# Designing a minibinder against a coral FAD-binding protein

The target is a FAD-binding PCMH-type domain-containing protein from Scleractinia, possibly a single domain of it.

Target sequence: MSSPEENTYQVIKALCEESNLLAFVEGQEEYEQSLKRLFNGSQSNKPKAFIKPETTDEICHVLQYASANQLQVSVLGGGHDPKGLAIIRVGLVLDLSAMKEIEIDVETATAWVEAGVTVKELDDVTCPLGLAAVNGSCTDVGVIGLTLGGGFGFLSRTQGLAVDNCLQIEIVTATGQRIVASPQKHEQLFWALRGAGHVGYGVVTKVQVKLHKLQEKYVGGE

Starting binder, 90 residues: MTLVELIEEIIRELEDSGQSPEAGVQALQLLKRAYKEFRRARRAGALTEEEKADAPAFLAGVEEVIENWKRNPDVLPPLRVLRRILEEAR

Modelled complex:
Amino acid sequence: MSSPEENTYQVIKALCEESNLLAFVEGQEEYEQSLKRLFNGSQSNKPKAFIKPETTDEICHVLQYASANQLQVSVLGGGHDPKGLAIIRVGLVLDLSAMKEIEIDVETATAWVEAGVTVKELDDVTCPLGLAAVNGSCTDVGVIGLTLGGGFGFLSRTQGLAVDNCLQIEIVTATGQRIVASPQKHEQLFWALRGAGHVGYGVVTKVQVKLHKLQEKYVGGE
Amino acid sequence: MTLVELIEEIIRELEDSGQSPEAGVQALQLLKRAYKEFRRARRAGALTEEEKADAPAFLAGVEEVIENWKRNPDVLPPLRVLRRILEEAR
């Protein structure tokens, strides 16, 4: 009978061999690059694989598979603590860095922002349109982590805290169920996800945020 | 819509707008999405024969535009590079 670790490795390997997943196992260059992004590279135990989902459906699939096979999943990026993933024993790391979609609705001044999007990336698409979200001063920070953690940005004195501009949250539960929470739908979950509490509920995949008009600056004489 | 048709439409929109910042952002977002979907389809073995034929020119040129924009986000997609992609795909 195979050891529990060998059975877990085989289950993870079968998932990673699906042709539509971007997945990396030990021995691949991309695995080593992903491993270096973990802060504590001195660990003697390593994750069995990294998966970089590109859609919410892929996250649902991976979490359903993990639930059905009792796999340990750690999440990297998207407001999940990347430094808290220092030790991944026999698990799978779900790396949200490829979740990069930004959908702007200029007429409603809102945007859906996926979990891998940084403040800089959002600003780069909203600022040419004369719009901004409430962001912090650090441009390499994830938008979702800032938004749900109650971040303070340059607009906060006029537009409120970042968490106060969060309109809706898409989360995938530990069993792989997709839920969209708002003040009108799944309200208790919506309020629970604000602040530091979202880690225990599942994987936050995208948020809808309110955008605000950028103020024009007056340029004195010349 | 084929990749060639997409790039032709992007060029048309950029020209019609006088290369406005809004049209530039829209063009880059469309190119990023098309690039992602193309790579996903290739990984899954789902490319059409036409898409396989266009792949070398499209991937190389669009990747150049996207990477250039990441380094310099104030720079609009240059029409010259987009037209070169069309010439190389044909």
């Amino acid at each position: 009978m195979s050891s529990p670790e060998e059975n877990t490795y085989q289950v993870i390997k079968a998932l990673c061999e699906e042709s539509n997943l971007l997945a990396f196992v030990e021995g691949q260059e991309e695995y080593e690059q992903s491993l270096k992004r973990l802060f504590n590279g001195s660990q003697s135990n390593k994750p069995k694989a990294f998966i970089k989902p590109e859609t919410t459906d892929e996250i649902c699939h991976v979490l359903q598979y993990a639930s059905a096979n009792q796999l340990q999943v750690s999440v990297l990026g998207g407001g999940h603590d990347p430094k808290g993933l220092a030790i991944i024993r026999v698990g799978l790391v779900l790396d949200l860095s490829a979740m990069k979609e930004i959908e702007i609705d200029v007429e409603t001044a809102t945007a859906w922002v996926e979990a891998g999007v940084t403040v800089k990336e959002l600003d780069d698409v909203t600022c040419p349109l004369g719009l901004a979200a409430v962001n912090g001063s650090c441009t390499d920070v994830g938008v979702i982590g800032l938004t749900l953690g109650g971040g303070f940005g340059f607009l906060s004195r006029t537009q409120g805290l970042a968490v106060d501009n969060c309109l809706q949250i898409e989360i995938v539960t530990a069993t792989g169920q997709r839920i969209v929470a708002s003040p009108q739908k799944h309200e208790q979950l919506f309020w629970a996800l604000r602040g530091a509490g979202h880690v225990g509920y599942g994987v936050v995949t995208k948020v809808q945020v309110k955008l605000h008009k950028l103020q024009e600056k007056y340029v004195g004489g010349e | 819509m084929t990749l060639v048709e997409l790039i032709e439409e992007i060029i048309r929109e950029l020209e019609d707008s006088g290369q406005s910042p809004e049209a530039g952002v829209q063009a880059l977002q469309l190119l990023k999405r098309a690039y992602k979907e193309f790579r996903r389809a290739r990984r899954a073995g789902a490319l059409t024969e036409e898409e396989k034929a266009d792949a070398p020119a499209f991937l190389a040129g669009v990747e150049e535009v996207i990477e250039n924009w990441k380094r310099n986000p104030d720079v609009l997609p240059p029409l010259r590079v987009l037209r070169r992609i069309l010439e190389e795909a044909r």

The binder's helix 2 runs from an acidic patch on the target (E54, E58), past its E101–E103 stretch, to its hydrophobic P128 and L129. Binder helix 3 and the following loop meet target D124 and V125.

Nothing here is measured: the complexes are predicted, and every outcome is computed from their interfaces. Each candidate carries replacements in the binder and is compared with the incumbent, the best design so far.

## Helix 2 and the supporting scaffold

Q: Binder E22 packs on target L129, while R33 forms salt bridges with target E101 and E103, and R43 with target E54. What do E22D, R33M and R43K do?

A: Computed binding goes down sharply, and no reliable pose emerges. Methionine cannot pair with glutamates, and the other replacements shorten reach, so any of them may contribute.

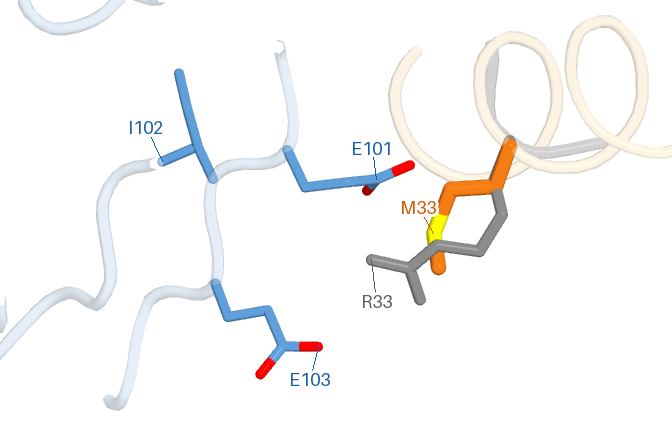
R33M is overlaid on the earlier pose near target E101, I102 and E103, with the old side chain gray, the new one orange and target residues blue. These views use one predicted model apiece and draw its polar contacts as dashes; the text follows the consensus of the predictions, so the two can differ.

Q: Binder I11 (helix 1), A41 (helix 2) and T48 (a loop) have no lasting target contact. What follows from I11E, A41R and T48S?

A: The candidate is a much poorer predicted binder, with uncertain placement. Contacts do not explain this; a charge at position 11 might disturb the binder's own packing.

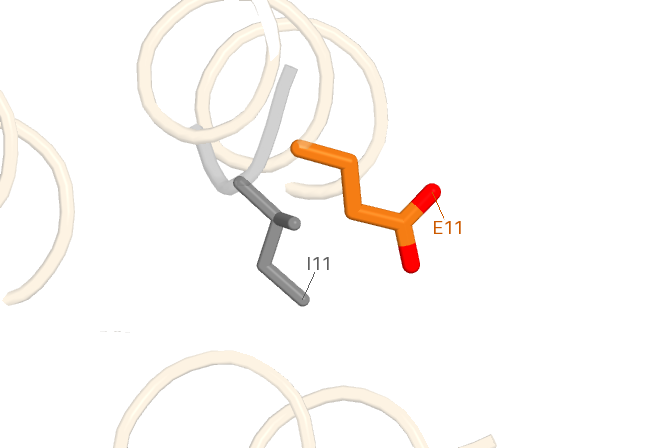
I11E is overlaid on the earlier pose, with no target residue close enough to draw.

## The acidic patch and the ends of the interface

Q: Binder R40 forms salt bridges with target E54 and E58. P21 grazes target P128, K70 grazes target K120, and loop residue D74 has no regular partner. How do P21M, R40V, K70S and D74S fare?

A: Computed binding goes up, and this candidate becomes the incumbent. M21 packs on target P128, the S70 backbone hydrogen-bonds to target K120, and S74 stays free. V40 only brushes the glutamates, but binder R39 now pairs with target E54 and R43 with target E58, while K36 adds packing on target T55. Neighboring arginines seem to cover for R40, though no replacement can be credited alone.

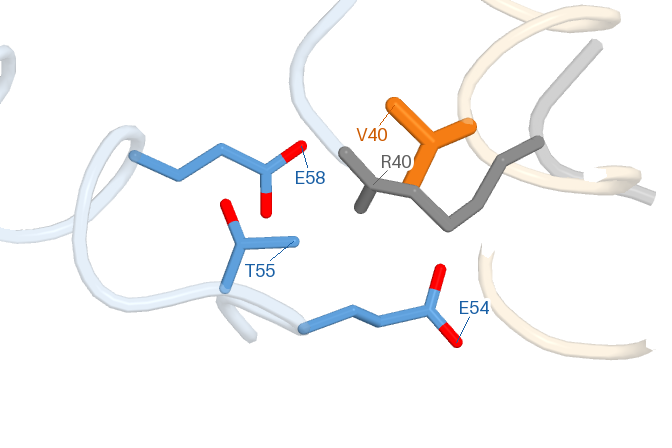
R40V is shown with target E54, T55 and E58.

Q: Binder Q29 hydrogen-bonds to the target's I102 backbone, and K36 pairs with target E101. R43 engages target N20, L22, E54 and E58, and A44 skims target N20. What about Q29S, K36P, R43N and A44Y?

A: This is a far poorer predicted binder, lacking a dependable pose. Positive charges vanish from an acidic site, and proline probably distorts helix 2.

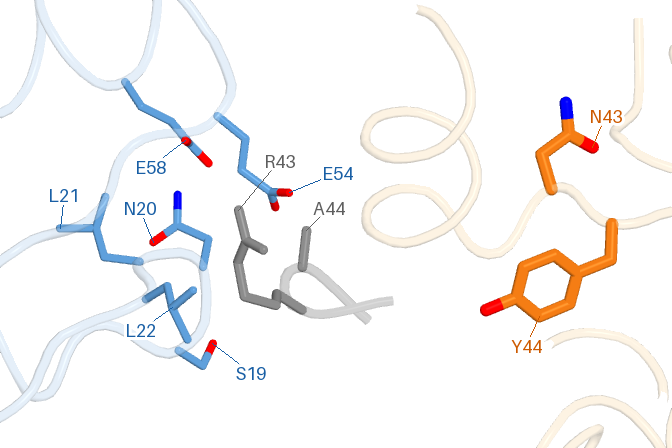
R43N and A44Y are overlaid on the earlier pose near target N20, L22, E54 and E58.

Q: Binder E22 rests on target L129, V40 lightly touches target E54 and E58, and A44 lies just against target N20. What happens with E22I, V40Y and A44P?

A: Computed binding drops steeply, and the complex is no longer well defined. Tyrosine may crowd the acidic patch, or proline may disrupt the helix end.

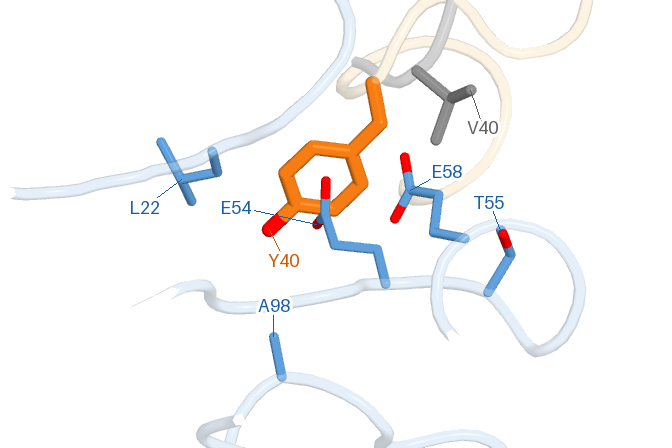
V40Y is overlaid on the earlier pose near target L22, E54, T55 and E58.

Q: Binder Q29 bonds to the target's I102 backbone. K36 packs on target E54 and T55 and pairs with target E101, while loop residue P73 lies on target P128. What do Q29I, K36R and P73Y bring?

A: Computed binding goes down a long way. I29 packs on target I104 but cannot make glutamine's hydrogen bond. R36 pairs with target E101 and E114 and bonds to the target's E54 backbone. Y73 keeps the contact with target P128, and V25 gains one, but S70 loses its bond to target K120. The added contacts apparently fail to offset the lost ones.

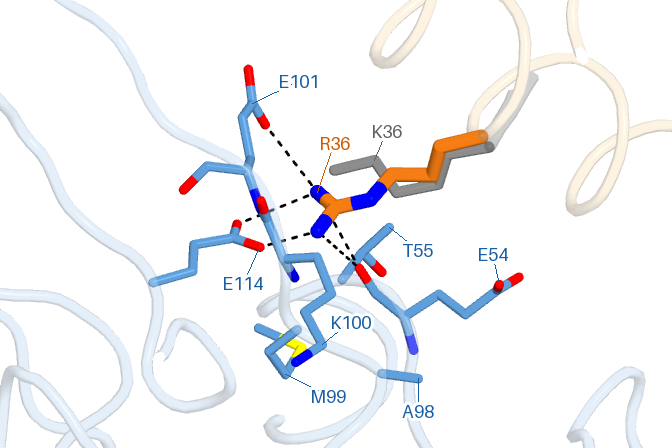
K36R is shown with target E54, T55, E101 and E114.

Q: Binder E22 touches target L129, K36 pairs with target E101, and P73 touches target P128. How does a candidate with E22N, K36H and P73Q compare?

A: It is a much poorer predicted binder, with no trustworthy pose. Histidine is mostly uncharged and probably substitutes badly in the salt bridge, while glutamine may suit the nonpolar contact less than proline.

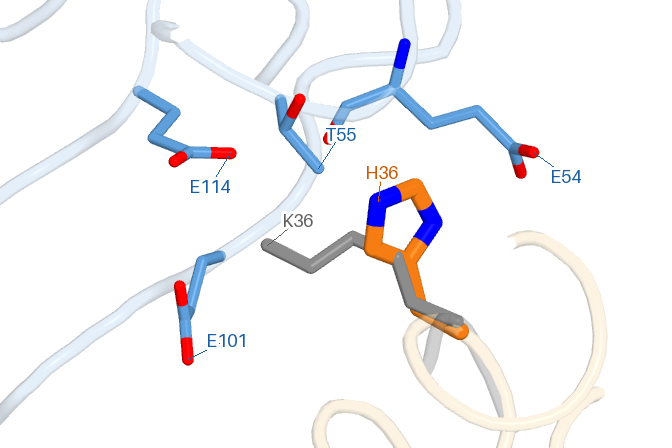
K36H is overlaid on the earlier pose near target E54, T55, E101 and E114.

## Around and behind the binding face

Q: Binder K32 and F38 (helix 2) and L76 (helix 4) make no consistent target contact. What is the effect of K32R, F38L and L76E?

A: The result is a better predicted binder and the new incumbent. None of the new residues holds a steady contact, and Q29 even loses its bond to target I102. The contacts leave this gain unexplained.

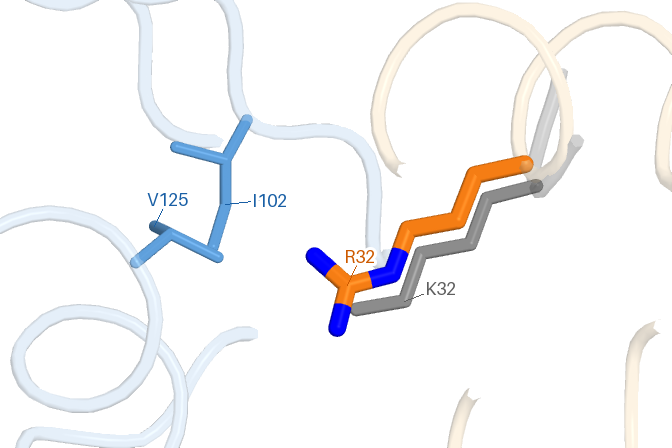
K32R is shown with target I102 and V125.

Q: Binder Q19 (a loop), D54 (helix 3) and P78 (helix 4) have no stable partners on the target. What do Q19F, D54Q and P78M change?

A: Computed binding is essentially unchanged, so the incumbent stays. The new side chains find no partners either, and binder R33 loses its salt bridge to target E103. That bridge may be dispensable here.

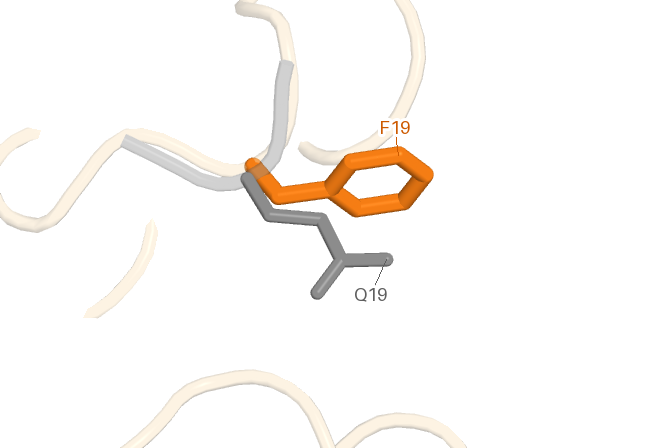
Q19F is shown, with no target residue within drawing range.

Q: Binder A27 and Y35 (helix 2) and A46 (a loop) lack lasting target contacts. Where do A27G, Y35A and A46E lead?

A: Computed binding goes up, and these replacements are carried forward. The new residues remain free of steady contacts, but Q29 regains its hydrogen bond to the target's I102 backbone. A small adjustment in how helix 2 sits could be responsible.

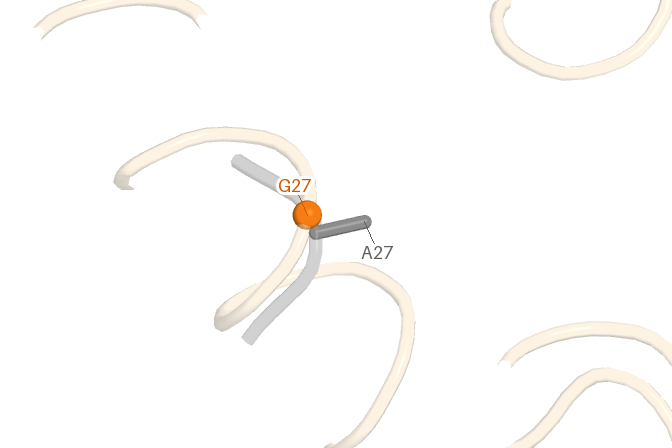
A27G is shown, with no target residue near enough to include.

## The hydrophobic patch and the target's strand

Q: Binder M21 packs on target P128, and V25 on target V125 and L129. R43 bonds to the target's N20 backbone and pairs with target E54 and E58. What comes of M21Y, V25I and R43K?

A: The candidate is a far poorer predicted binder, and its pose is doubtful. Larger side chains may overfill the hydrophobic contact. Lysine keeps the charge but lacks arginine's broad hydrogen-bonding group; R43K also appears in the first candidate, though never alone.

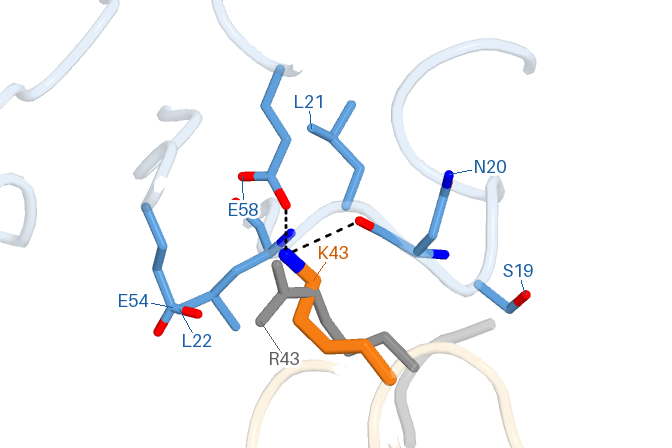
R43K is shown with target N20, L22, E54 and E58.

Q: In the incumbent, E22 packs on target L129, R32 now rests on target K100, and R33 pairs with target E101 and E103. What do E22Q, R32K and R33D do?

A: Computed binding falls heavily, leaving no credible pose. R33D is the likeliest culprit, since it puts a negative charge opposite glutamates, but the milder replacements cannot be cleared.

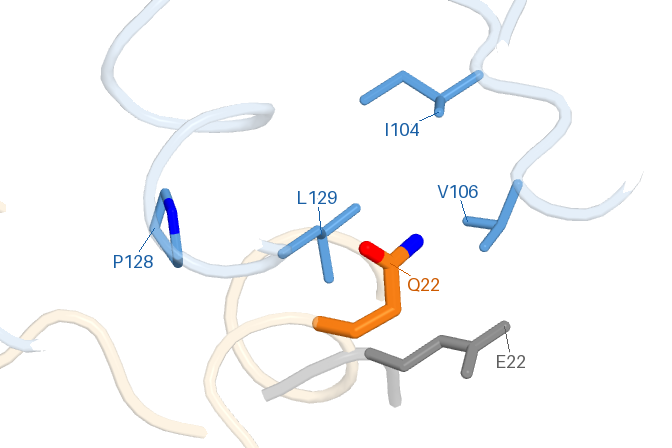
E22Q is overlaid on the earlier pose near target I104, V106, P128 and L129.

Q: Binder Q29 bonds to the target's I102 backbone, and R39 pairs with target E54. W69, in helix 3, packs on target D124 and bonds to its backbone. How do Q29M, R39H and W69I fare?

A: They make a much poorer predicted binder, with unresolved placement. Methionine and isoleucine cannot donate side-chain hydrogen bonds, and histidine probably weakens the salt bridge.

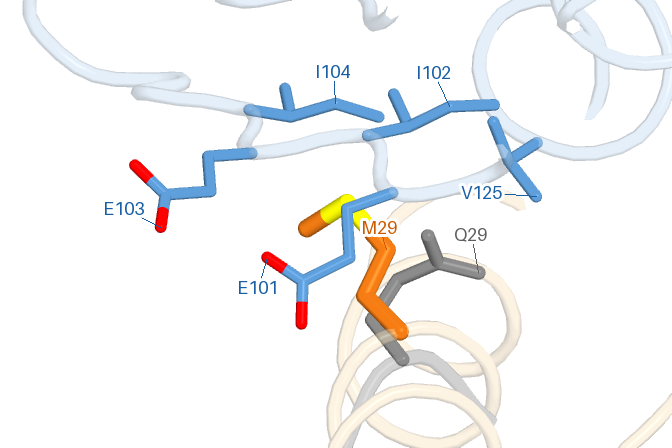
Q29M is overlaid on the earlier pose near target E101, I102, E103 and I104.

Q: Binder V25 sits on target V125 and L129, and K36 pairs with target E101. Q29 and W69 bond to the target backbone at I102 and D124. What follows from V25A, Q29H, K36R and W69F?

A: Computed binding goes down greatly, and the pose becomes unreliable. Alanine offers less packing surface, and phenylalanine lacks tryptophan's ring NH. Both K36R candidates also replace Q29, so arginine's own effect is unknown.

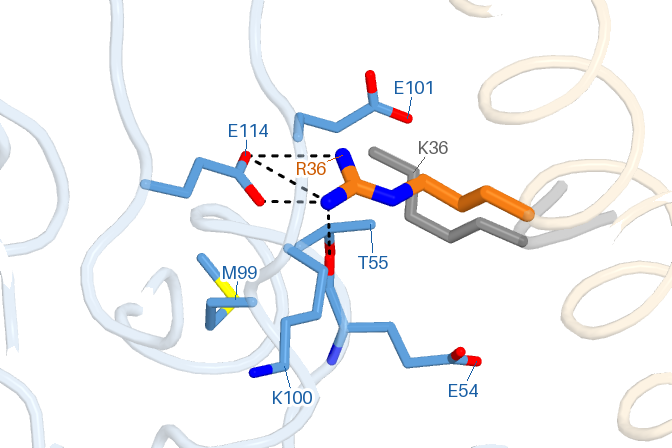
K36R is shown with target E54, T55, K100 and E101.

Q: Binder V25 touches target V125 and L129, Q29 bonds to target I102, R43 pairs with target E54 and E58, and A44 packs on target N20. What about V25I, Q29S, R43D and A44I?

A: A far poorer predicted binder results, without a convincing pose. Aspartate probably repels the acidic patch, and serine may be too short to reach the strand.

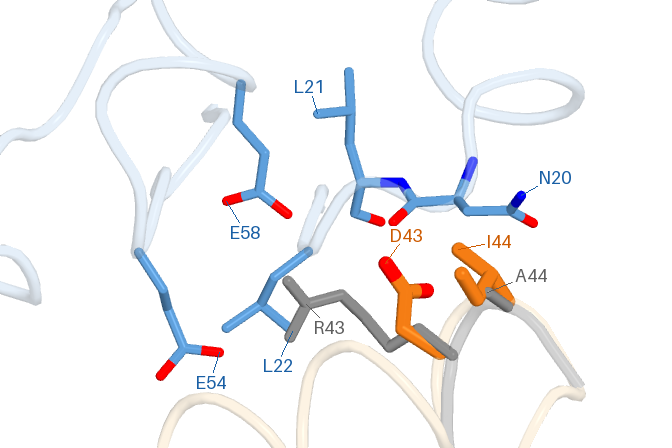
R43D and A44I are overlaid on the earlier pose near target N20, L22, E54 and E58.

Q: Binder M21 lies on target P128, Q29 bonds to target I102, R33 pairs with target E101 and E103, and the S70 backbone bonds to target K120. What happens with M21N, Q29L, R33Y and S70D?

A: Computed binding goes down markedly, and no clear pose remains. The candidate gives up a nonpolar side chain, a hydrogen-bond donor and a positive charge together, and any of these losses could matter.

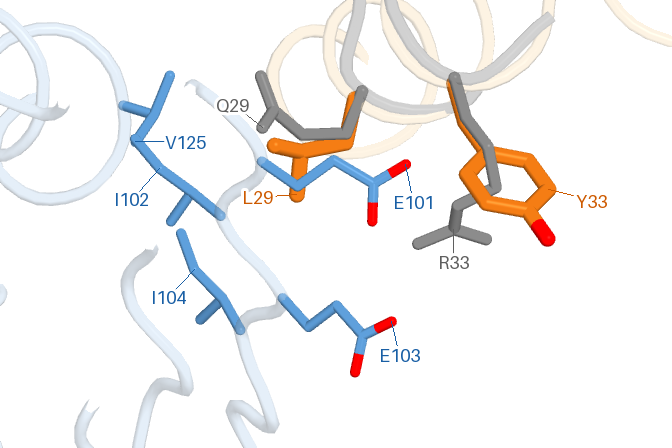
R33Y and Q29L are overlaid on the earlier pose near target E101, I102, E103 and I104.

## What this target wants from a binder

The best design combines P21M, A27G, K32R, Y35A, F38L, R40V, A46E, K70S, D74S and L76E. It is a far better predicted binder than the start, with a confidently modelled interface.

Final sequence: MTLVELIEEIIRELEDSGQSMEAGVQGLQLLRRAAKELRVARRAGELTEEEKADAPAFLAGVEEVIENWSRNPSVEPPLRVLRRILEEAR

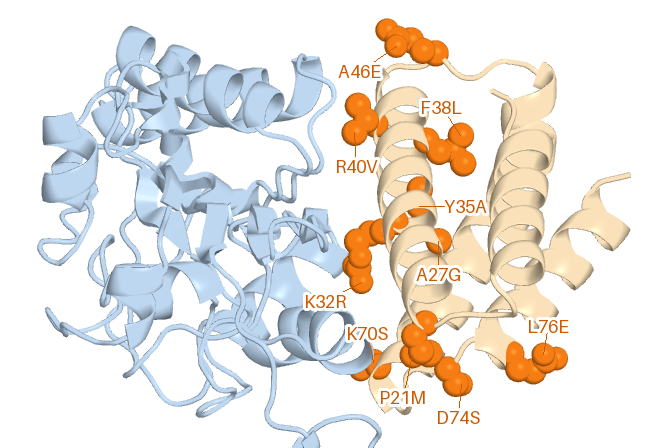
The final complex shows the target in pale blue, the binder in pale orange and side chains that differ from the start as orange spheres.

The predictions favor long, positive side chains along helix 2: binder R33 and K36 facing target E101 and E103, and R39 and R43 facing the target's E54/E58 patch. Position 40 can do without a charge when its neighbors supply one.

They also favor hydrogen bonds to the target backbone, from binder Q29 to I102, R43 to N20 and W69 to D124, along with the binder's S70 backbone bond to target K120. Around target V125, P128 and L129, they favor the modest nonpolar side chains of binder M21, V25 and P73, with E22 packing alongside. A small A44 fits against target N20.

Because replacements come in groups, these preferences are inferences. The predictions argue against acids facing the target's glutamates, prolines within helix 2 and even conservative swaps across several established contacts at once. Positions outside the interface deserve exploration, with care for the binder's own packing, since changes there can move computed binding either way.